# An antibody Fv against a Shewanella Xre/MbcA/ParS-like antitoxin

Target, a Shewanella antitoxin Xre/MbcA/ParS-like toxin-binding domain-containing protein (possibly one domain of it): MSTAHTNYQELKNALKCFFSVEEQMYLIPILLSWAGNAEKAMFWFNHQKIPAFGGQTAKLVCENGNQTLFMEYIHSAELGGYA

Starting antibody Fv: VH: QVQLVQSGAEVKKPGASVKVSCKASGYTFPYSVDSWVRQAPGQGLEWMGVIITPDNIIYAQKLQGRVTMTTDTSTSTAYMELRSLRSDDTAVYYCARMLGFGIYVWGQGTTVTVSS VL: DIQMTQSPSSLSASVGDRVTITCRASEDINYFLSWYQQKPGKAPKLLIYAAELLYTGVPSRFSGSGSGTDFTLTISSLQPEDFATYYCQQFSKYTTFGQGTKLEIK

Here is the predicted structure of the unmutated complex.
């Protein structure tokens, strides 16, 4: 599916500016699972305001250099989400 | 990136136990987890279990009750112990590092031979 | 348990061929699938994670596609170093491997 292929590459490219290879490996599958597809994951990353960060989007949190706090937020949500 | 180095080959008799070690060196991504996989001669890969946290370990149902997986954070070493060995436990045992729904680092493998 | 069935179990191909290997899950596993390459006497190596994402350092001739139950690994132009056994692995409910696909030189 060519559209799905293009959307995955766009998501990966959007995250490469902020995250290491291992961070991308961790984040991308989680964001795909939460959002349903890469296009929605990108929308979430760029536009969804996150209450835990005072209404900042994930993108703004990362642009401000707070990638470590963002990773901790994602990890806490995943652990709290199962067993 | 992290590298995984396993203990050496073992030869055991049926009914014995084996404990394989897996020492991690280099950078370990904090949200990656330890897992173990085995492969009998000429066969495919078989998942054995995963250590989500030291207090949350999930074992493959087939091995439940015979396997114990532990970690020692002070030495960066994971352990897998398999008890009550049978001949069909003869395999190469791999430690593995899981991240993002994939095993991105594998140990070199430890051959365990169970024979009378 | 989710069963993973690979097709074919083995195949012969020539250098330069386009090769396709499939993996089918017994139930929906979303994107939670990885592909591995294993050469004799060696540990497996990760090729693809999340069904379609190429792992770092893996040549671009490898690609993955699919979601849900049907997944494909493609090698666009086979190289001599690609003769190996290939495995898929699901991560949706615990984890299980496919039975493997052996790719041999013709």
């Amino acid at each position: 599916m060519s559209t799905a292929h293009t959307n995955y590459q766009e998501l990966k490219n959007a995250l490469k500016c902020f995250f290491s290879v291992e961070e991308q490996m961790y984040l991308i599958p989680i964001l795909l699972s939460w959002a349903g597809n890469a296009e929605k994951a990108m929308f979430w990353f760029n536009h969804q305001k996150i209450p835990a960060f005072g209404g900042q989007t994930a993108k703004l949190v990362c642009e401000n250099g707070n990638q470590t706090l963002f990773m901790e937020y994602i990890h806490s949500a995943e652990l709290g989400g199962y067993a | 990136q992290v590298q995984l180095v396993q203990s050496g080959a073992e030869v055991k008799k049926p009914g014995a136990s084996v404990k394989v070690s897996c020492k991690a060196s280099g950078y370990t991504f904090p949200y990656s987890v330890d897992s173990w996989v085995r492969q009998a001669p000429g066969q495919g890969l078989e998942w054995m279990g995963v250590i989500i946290t030291p207090d949350n370990i999930i074992y493959a149902q087939k091995l439940q009750g015979r396997v114990t997986m532990t970690t020692d954070t002070s030495t960066s070493t994971a352990y897998m112990e398999l008890r009550s060995l049978r001949s069909d436990d003869t395999a190469v045992y791999y430690c593995a590092r899981m991240l993002g729904f994939g095993i991105y680092v594998w140990g070199q493998g430890t051959t365990v031979t169970v024979s009378s | 348990d989710i069963q993973m069935t690979q097709s074919p179990s083995s195949l012969s191909a020539s250098v330069g061929d386009r090769v396709t290997i499939t993996c089918r899950a017994s139930e929906d596993i979303n994107y939670f699938l990885s592909w591995y390459q294993q050469k004799p006497g060696k540990a497996p190596k990760l090729l693809i994670y999340a069904a379609e994402l190429l792992y770092t350092g893996v040549p671009s001739r490898f690609s993955g596609s699919g979601s849900g139950t049907d997944f494909t690994l493609t090698i666009s132009s086979l190289q001599p170093e690609d003769f190996a056994t290939y495995y898929c692995q699901q991560f949706s409910k615990y984890t299980t491997f496919g039975q493997g696909t052996k790719l041999e030189i013709k």

The site was mostly helical. At its centre lay the target's Val21, Glu22, Met25, Tyr26 and Pro29, with His5, Tyr8 and Lys12 on the light-chain side and Met71, His75 and Tyr82 on the heavy-chain side. Residues are numbered sequentially along each chain, without an antibody numbering scheme.

All structures and binding effects here were predicted by computation, and none was measured in an experiment. Each step applied a set of substitutions to the reference, meaning the best design up to that point.

## The aromatic ridge and its light-chain flank

Step 1 combined heavy-chain Y31S and L99V with light-chain L54Y, and computed binding went down sharply. In the reference, heavy-chain Tyr31 lay against the target's Tyr26, Met71 and His75, heavy-chain Leu99 covered Glu22, Met25 and Tyr26, and light-chain Leu54 only grazed Lys12. The variant could not be placed reliably, so its contacts were unknown. Shrinking both heavy-chain residues may have left the ridge formed by the target's Tyr26 poorly covered.

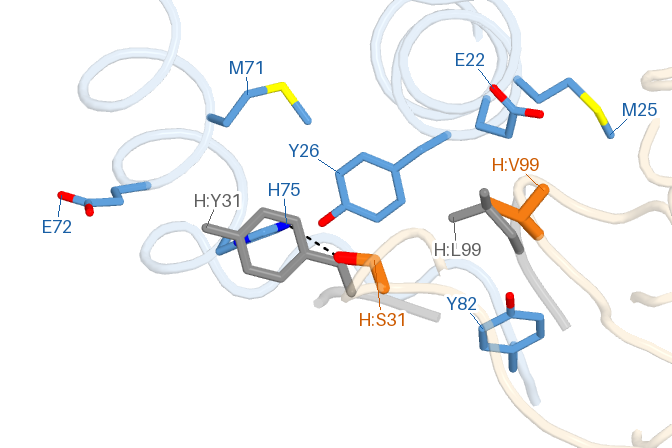
Heavy-chain L99V and Y31S near the target's Met25, Tyr26 and His75, with old side chains in gray, new ones in orange and target residues in blue. Dashes in these pictures mark polar contacts in a single prediction; the text goes by what most predictions agree on, which may be fewer bonds.

Step 2, light-chain Y49R, E52V and L53Y, ranked far lower and gave no dependable pose. Light-chain Tyr49 had rested on the target's Met25, Glu52 had hydrogen-bonded to His5 and touched Tyr8, and Leu53 had met Tyr8 and Ile28. A charge beside methionine, a lost polar group and a bulkier ring were all plausible costs.

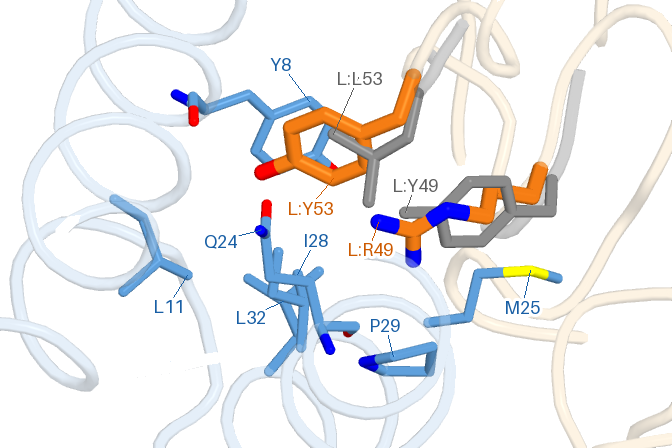
Light-chain Y49R and L53Y overlaid on the reference pose, near the target's Tyr8, Met25 and Ile28.

Step 3 paired heavy-chain F101I with light-chain Y31L and left computed binding about level, so the reference was retained. Heavy-chain Ile101 lay on the target's Pro29, as phenylalanine had. Light-chain Leu31 kept the contact with Leu32 but lost Tyr8. Neither position seemed to require an aromatic ring.

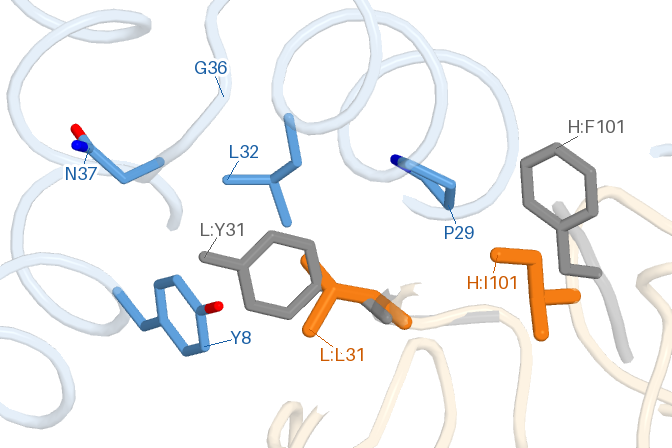
Light-chain Y31L and heavy-chain F101I beside the target's Tyr8, Pro29 and Leu32.

## Around Glu22, Met25 and Pro29

In step 4, heavy-chain F29R and Y104N with light-chain L54N were predicted to diminish binding greatly. Heavy-chain Phe29 had spanned the target's Glu22, Glu23 and Tyr26, while heavy-chain Tyr104 had hydrogen-bonded to Glu22 and leaned on Glu22 and Met25. Light-chain Leu54 had been marginal. Arginine might seem suited to neighbouring glutamates, but no trustworthy complex emerged, perhaps because both rings had supplied important packing surface.

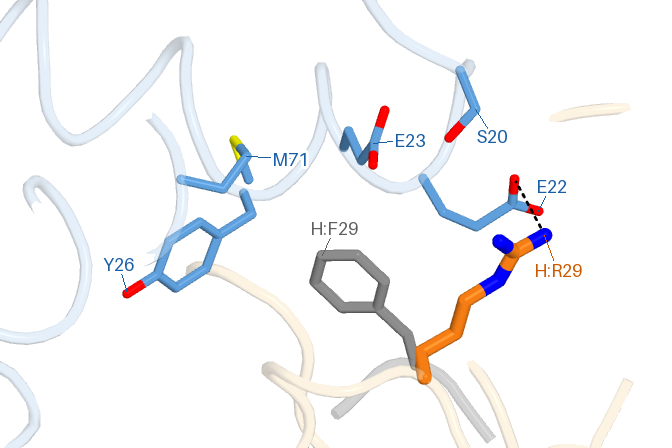
Heavy-chain F29R near the target's Glu22, Glu23 and Tyr26.

Step 5 introduced heavy-chain G100S and light-chain F32Y and Y49K, and came out far behind in the prediction. Previously, heavy-chain Gly100 had brushed the target's Met25 and Pro29, light-chain Phe32 had touched Ser33, and light-chain Tyr49 had covered Met25. The new pose was uncertain. As in step 2, a positive charge had replaced a ring beside methionine, a suggestive pattern although neither step isolated it.

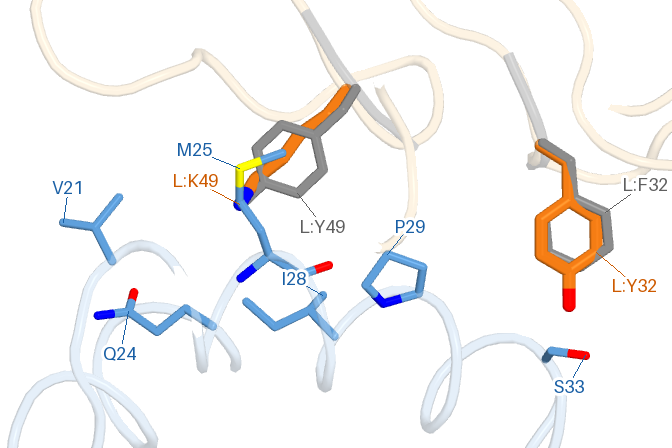
Light-chain F32Y and Y49K overlaid on the reference pose, near the target's Met25, Pro29 and Ser33.

With heavy-chain Y104V and light-chain Y55W in step 6, the modelled interaction got much weaker. Both tyrosines had bordered the target's Met25. Valine could not have made the heavy-chain tyrosine's hydrogen bond to Glu22, and tryptophan may have crowded the space, but the pose was too uncertain to tell.

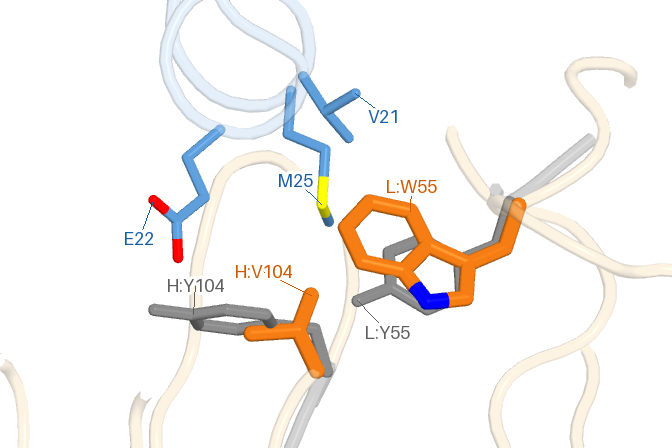
Heavy-chain Y104V and light-chain Y55W overlaid on the reference pose, beside the target's Val21, Glu22 and Met25.

Step 7, heavy-chain F101W and Y104H, also ranked far lower, without a reliable placement. It enlarged the ring that had lain on the target's Pro29 and shortened the one that had reached Glu22 and Met25. Histidine is aromatic and can hydrogen-bond, but may have lacked tyrosine's reach.

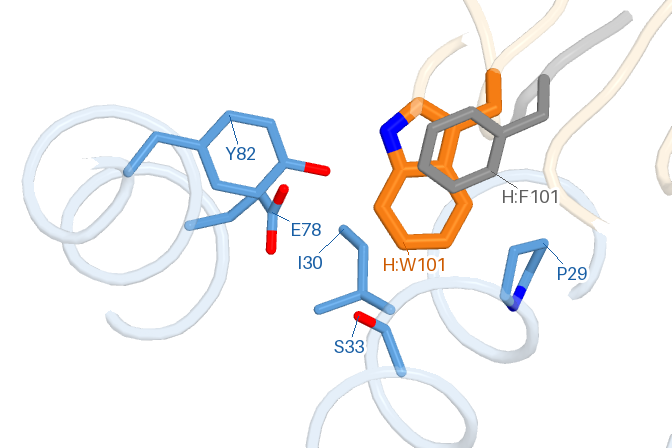
Heavy-chain F101W near the target's Pro29, Ile30 and Ser33.

Heavy-chain L99T and light-chain Y49W, in step 8, made little difference to predicted binding and were not kept. Heavy-chain Thr99 held the target's Met25 and Tyr26 but lost Glu22, while light-chain Trp49 extended from Met25 to Gln24 and Ile28. The pose shifted: light-chain Leu46, Ala50 and Tyr55 picked up Met25, Tyr8 and Val21 respectively, and light-chain Leu53 left Ile28. Gains and losses may have cancelled.

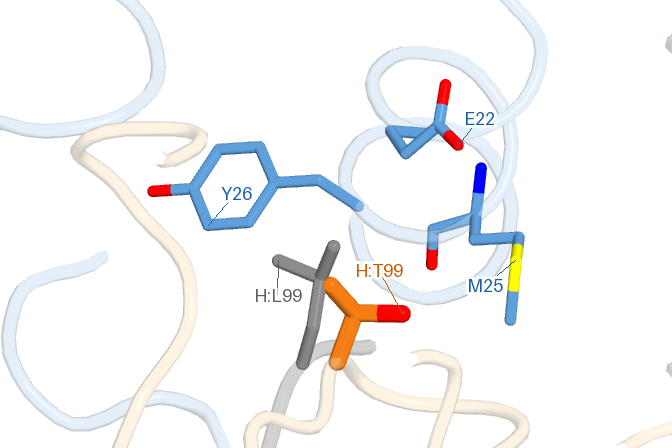
Heavy-chain L99T beside the target's Glu22, Met25 and Tyr26.

Step 9 brought heavy-chain Y31F and light-chain Y55E, and computed binding went down steeply, with no credible pose. The first substitution removed only a hydroxyl from the ring facing the target's Tyr26, Met71 and His75. The second replaced a ring on Met25 with an acid close to the target's Glu22. That looked the likelier problem, though the hydroxyl could also have mattered.

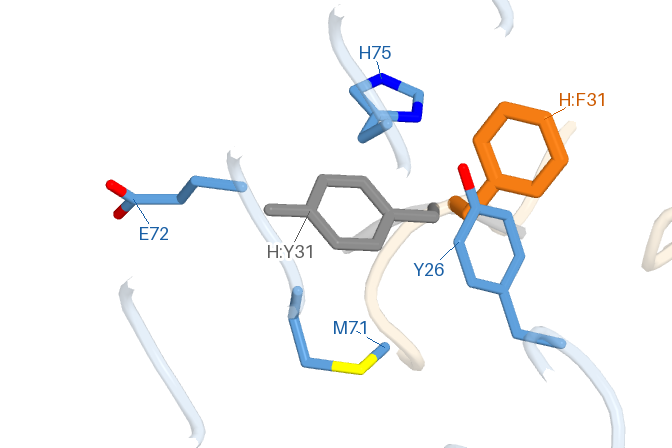
Heavy-chain Y31F overlaid on the reference pose, near the target's Tyr26, Met71 and His75.

In step 10, heavy-chain G100D with light-chain L53K came out far behind in the prediction. Heavy-chain Gly100 had sat just off the target's Met25 and Pro29, and light-chain Leu53 on Tyr8 and Ile28. No pose was dependable, but burying a charge at either spot would probably be costly, and the target's Lys12 could have repelled the new lysine.

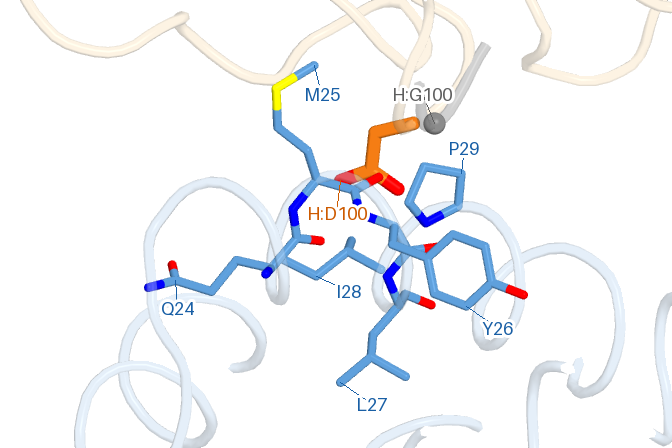
Heavy-chain G100D overlaid on the reference pose, near the target's Met25, Tyr26 and Pro29.

## The Tyr8 helix and the heavy-chain loops

Step 11, heavy-chain F101K and light-chain E52D, ranked higher and became the reference. Heavy-chain Lys101 still lay on the target's Pro29, presumably through its hydrocarbon stem. Light-chain Asp52 kept the contact with Tyr8 but gave up the hydrogen bond to His5. These contacts did not explain the gain.

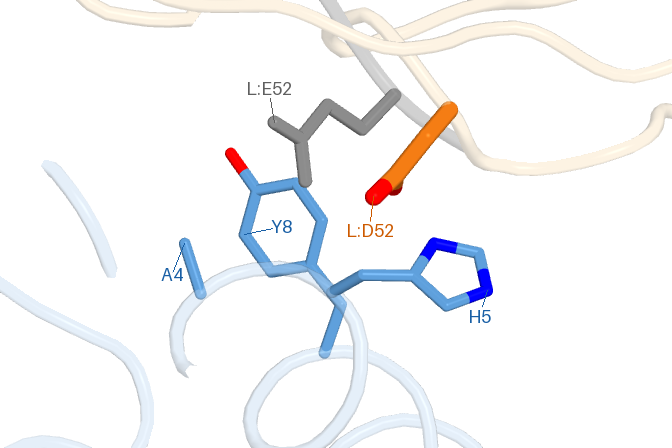
Light-chain E52D beside the target's Ala4, His5 and Tyr8.

Step 12 added heavy-chain N56R and G102I and light-chain L53N, which were predicted to boost binding greatly, and all were carried forward. Light-chain Asn53 traded leucine's nonpolar contacts with the target's Tyr8 and Ile28 for hydrogen bonds to Tyr8 and Lys12, and also lay against Lys12. Heavy-chain Ile102 settled onto Met25, which glycine had only skimmed. Heavy-chain Arg56 lightly reached Leu79, Tyr82 and Ala83, where asparagine had made no lasting contact.

Elsewhere in the light chain, Asp52 gained a hydrogen bond to the target's Gln9, Phe32 met Leu32, and Phe91 met Pro29. A compact amide appeared to suit the polar groups of the Tyr8 helix, and a branched hydrocarbon the methionine, but no single substitution could be credited.

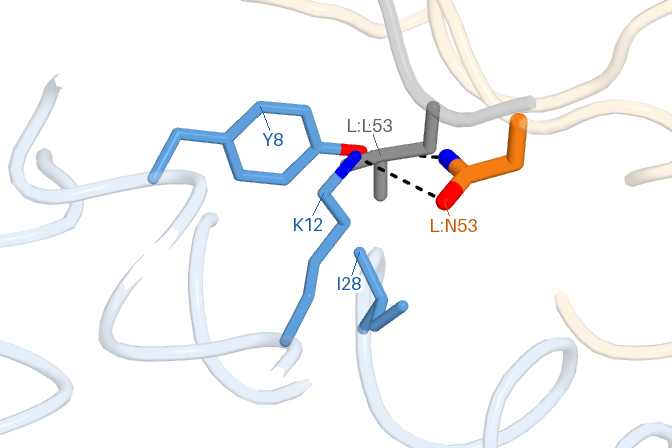
Light-chain L53N beside the target's Tyr8, Lys12 and Ile28.

Heavy-chain I52T and L99Y in step 13 ranked about level with the reference and were set aside. Heavy-chain Thr52 touched the target's Tyr82 as isoleucine had, and Tyr99 reproduced leucine's contacts with Glu22, Met25 and Tyr26. In the same chain, Ile102 gained Pro29 while Tyr104 lost Met25. Together with step 8, this suggested some freedom of size at heavy-chain position 99.

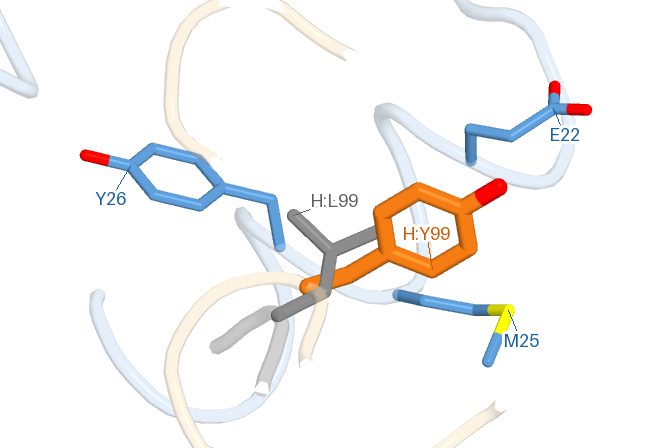
Heavy-chain L99Y beside the target's Glu22, Met25 and Tyr26.

For step 14, heavy-chain Y31V and light-chain Y31H, the modelled interaction got weaker. Heavy-chain Val31 kept the target's Tyr26 and His75 but lost Met71, and light-chain His31 kept Tyr8 but lost Leu32. Heavy-chain Phe29 and Leu99 also slipped off Glu23 and Met25 respectively. New packing of heavy-chain Arg56 on Tyr82 and light-chain Tyr49 on Val21 apparently did not make up for the shorter side chains.

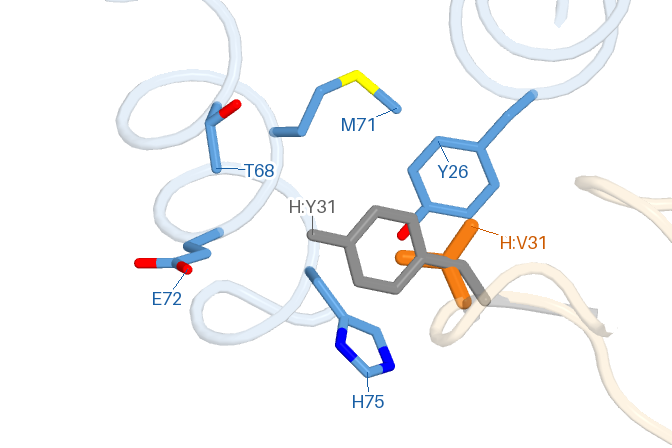
Heavy-chain Y31V near the target's Tyr26, Met71 and His75.

## The central helix and the CDR-L2 edge

In step 15, heavy-chain G100S with light-chain Y49F came out ahead in the prediction and became the reference. Where glycine had made only glancing contacts, heavy-chain Ser100 hydrogen-bonded to the backbone of the target's Tyr26 and nestled against Tyr26 and Pro29. Light-chain Phe49 kept Met25 and added Val21, a nonpolar pair suited to a ring without a hydroxyl. Heavy-chain Tyr104 gained packing on Glu22, light-chain Leu46 on Met25, and light-chain Tyr55 on Val21.

G100S had also been part of step 5, so that loss probably arose from its companion substitutions or the earlier background.

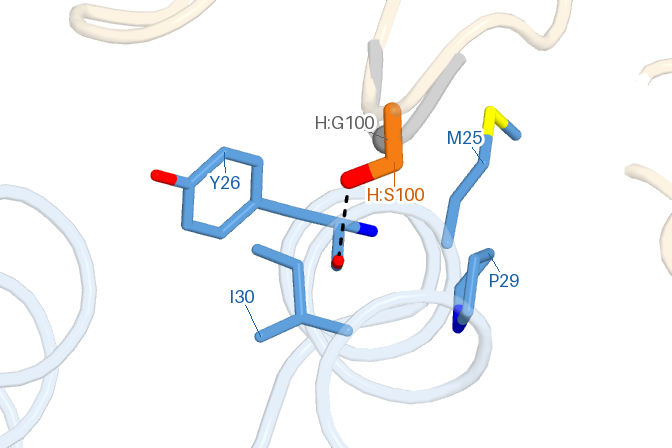
Heavy-chain G100S beside the target's Met25, Tyr26 and Pro29.

Step 16, heavy-chain Y104S and light-chain D52Y, sent computed binding far down. Heavy-chain Ser104 kept the target's Met25 but lost Glu22. In the reference, light-chain Asp52 touched Tyr8, hydrogen-bonded to Gln9 and formed a salt bridge with Lys12, whereas tyrosine merely rested on His5 and Tyr8. Losing those polar links was a likely cost, alongside the missing heavy-chain ring.

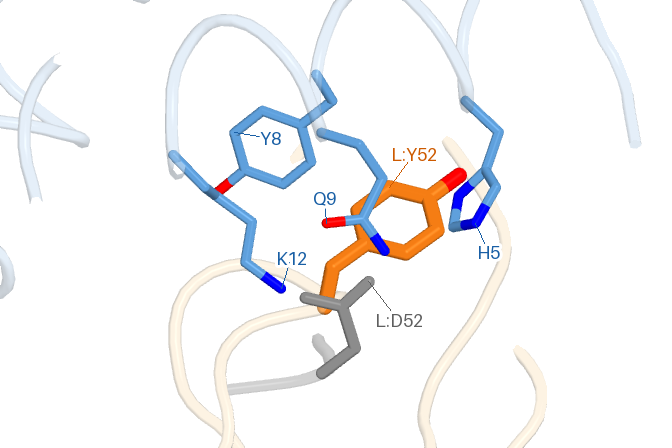
Light-chain D52Y near the target's His5, Tyr8, Gln9 and Lys12.

## The resulting interface

The best design came from step 15 and carried heavy-chain N56R, G100S, F101K and G102I with light-chain Y49F, E52D and L53N. It ranked far higher than the start, and its interface was predicted with confidence.

Final Fv: VH: QVQLVQSGAEVKKPGASVKVSCKASGYTFPYSVDSWVRQAPGQGLEWMGVIITPDRIIYAQKLQGRVTMTTDTSTSTAYMELRSLRSDDTAVYYCARMLSKIIYVWGQGTTVTVSS VL: DIQMTQSPSSLSASVGDRVTITCRASEDINYFLSWYQQKPGKAPKLLIFAADNLYTGVPSRFSGSGSGTDFTLTISSLQPEDFATYYCQQFSKYTTFGQGTKLEIK

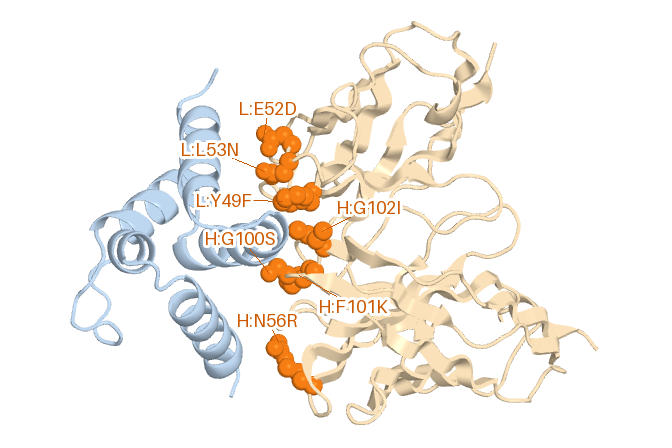
The whole final complex, with the target in pale blue, the Fv in pale orange and side chains that differ from the start as orange spheres.

The predictions favored a nonpolar enclosure for the target's Met25, built from heavy-chain Leu99, Ile102 and Tyr104 and light-chain Leu46, Phe49 and Tyr55, with that last tyrosine also hydrogen-bonding to Glu22. The target's Tyr26 was covered by aromatic heavy-chain Phe29 and Tyr31, with a small hydrogen-bond donor, heavy-chain Ser100, at its backbone. Light-chain Tyr31, Phe32 and Phe91 covered the patch at Pro29 and Leu32, and heavy-chain Arg56 reached Tyr82. Against the target's Tyr8, Gln9 and Lys12, the favored residues were short and polar: light-chain Asp52 and Asn53.

Because substitutions always came in groups, the cautions remained inferences. The predictions argued against charges at light-chain 49 and 55 or heavy-chain 100, against tyrosine or lysine at light-chain 53, and against replacing the acid at light-chain 52 with valine or tyrosine. They favored keeping the heavy-chain rings at 29, 31 and especially 104, where every replacement appeared in a design that ranked far lower.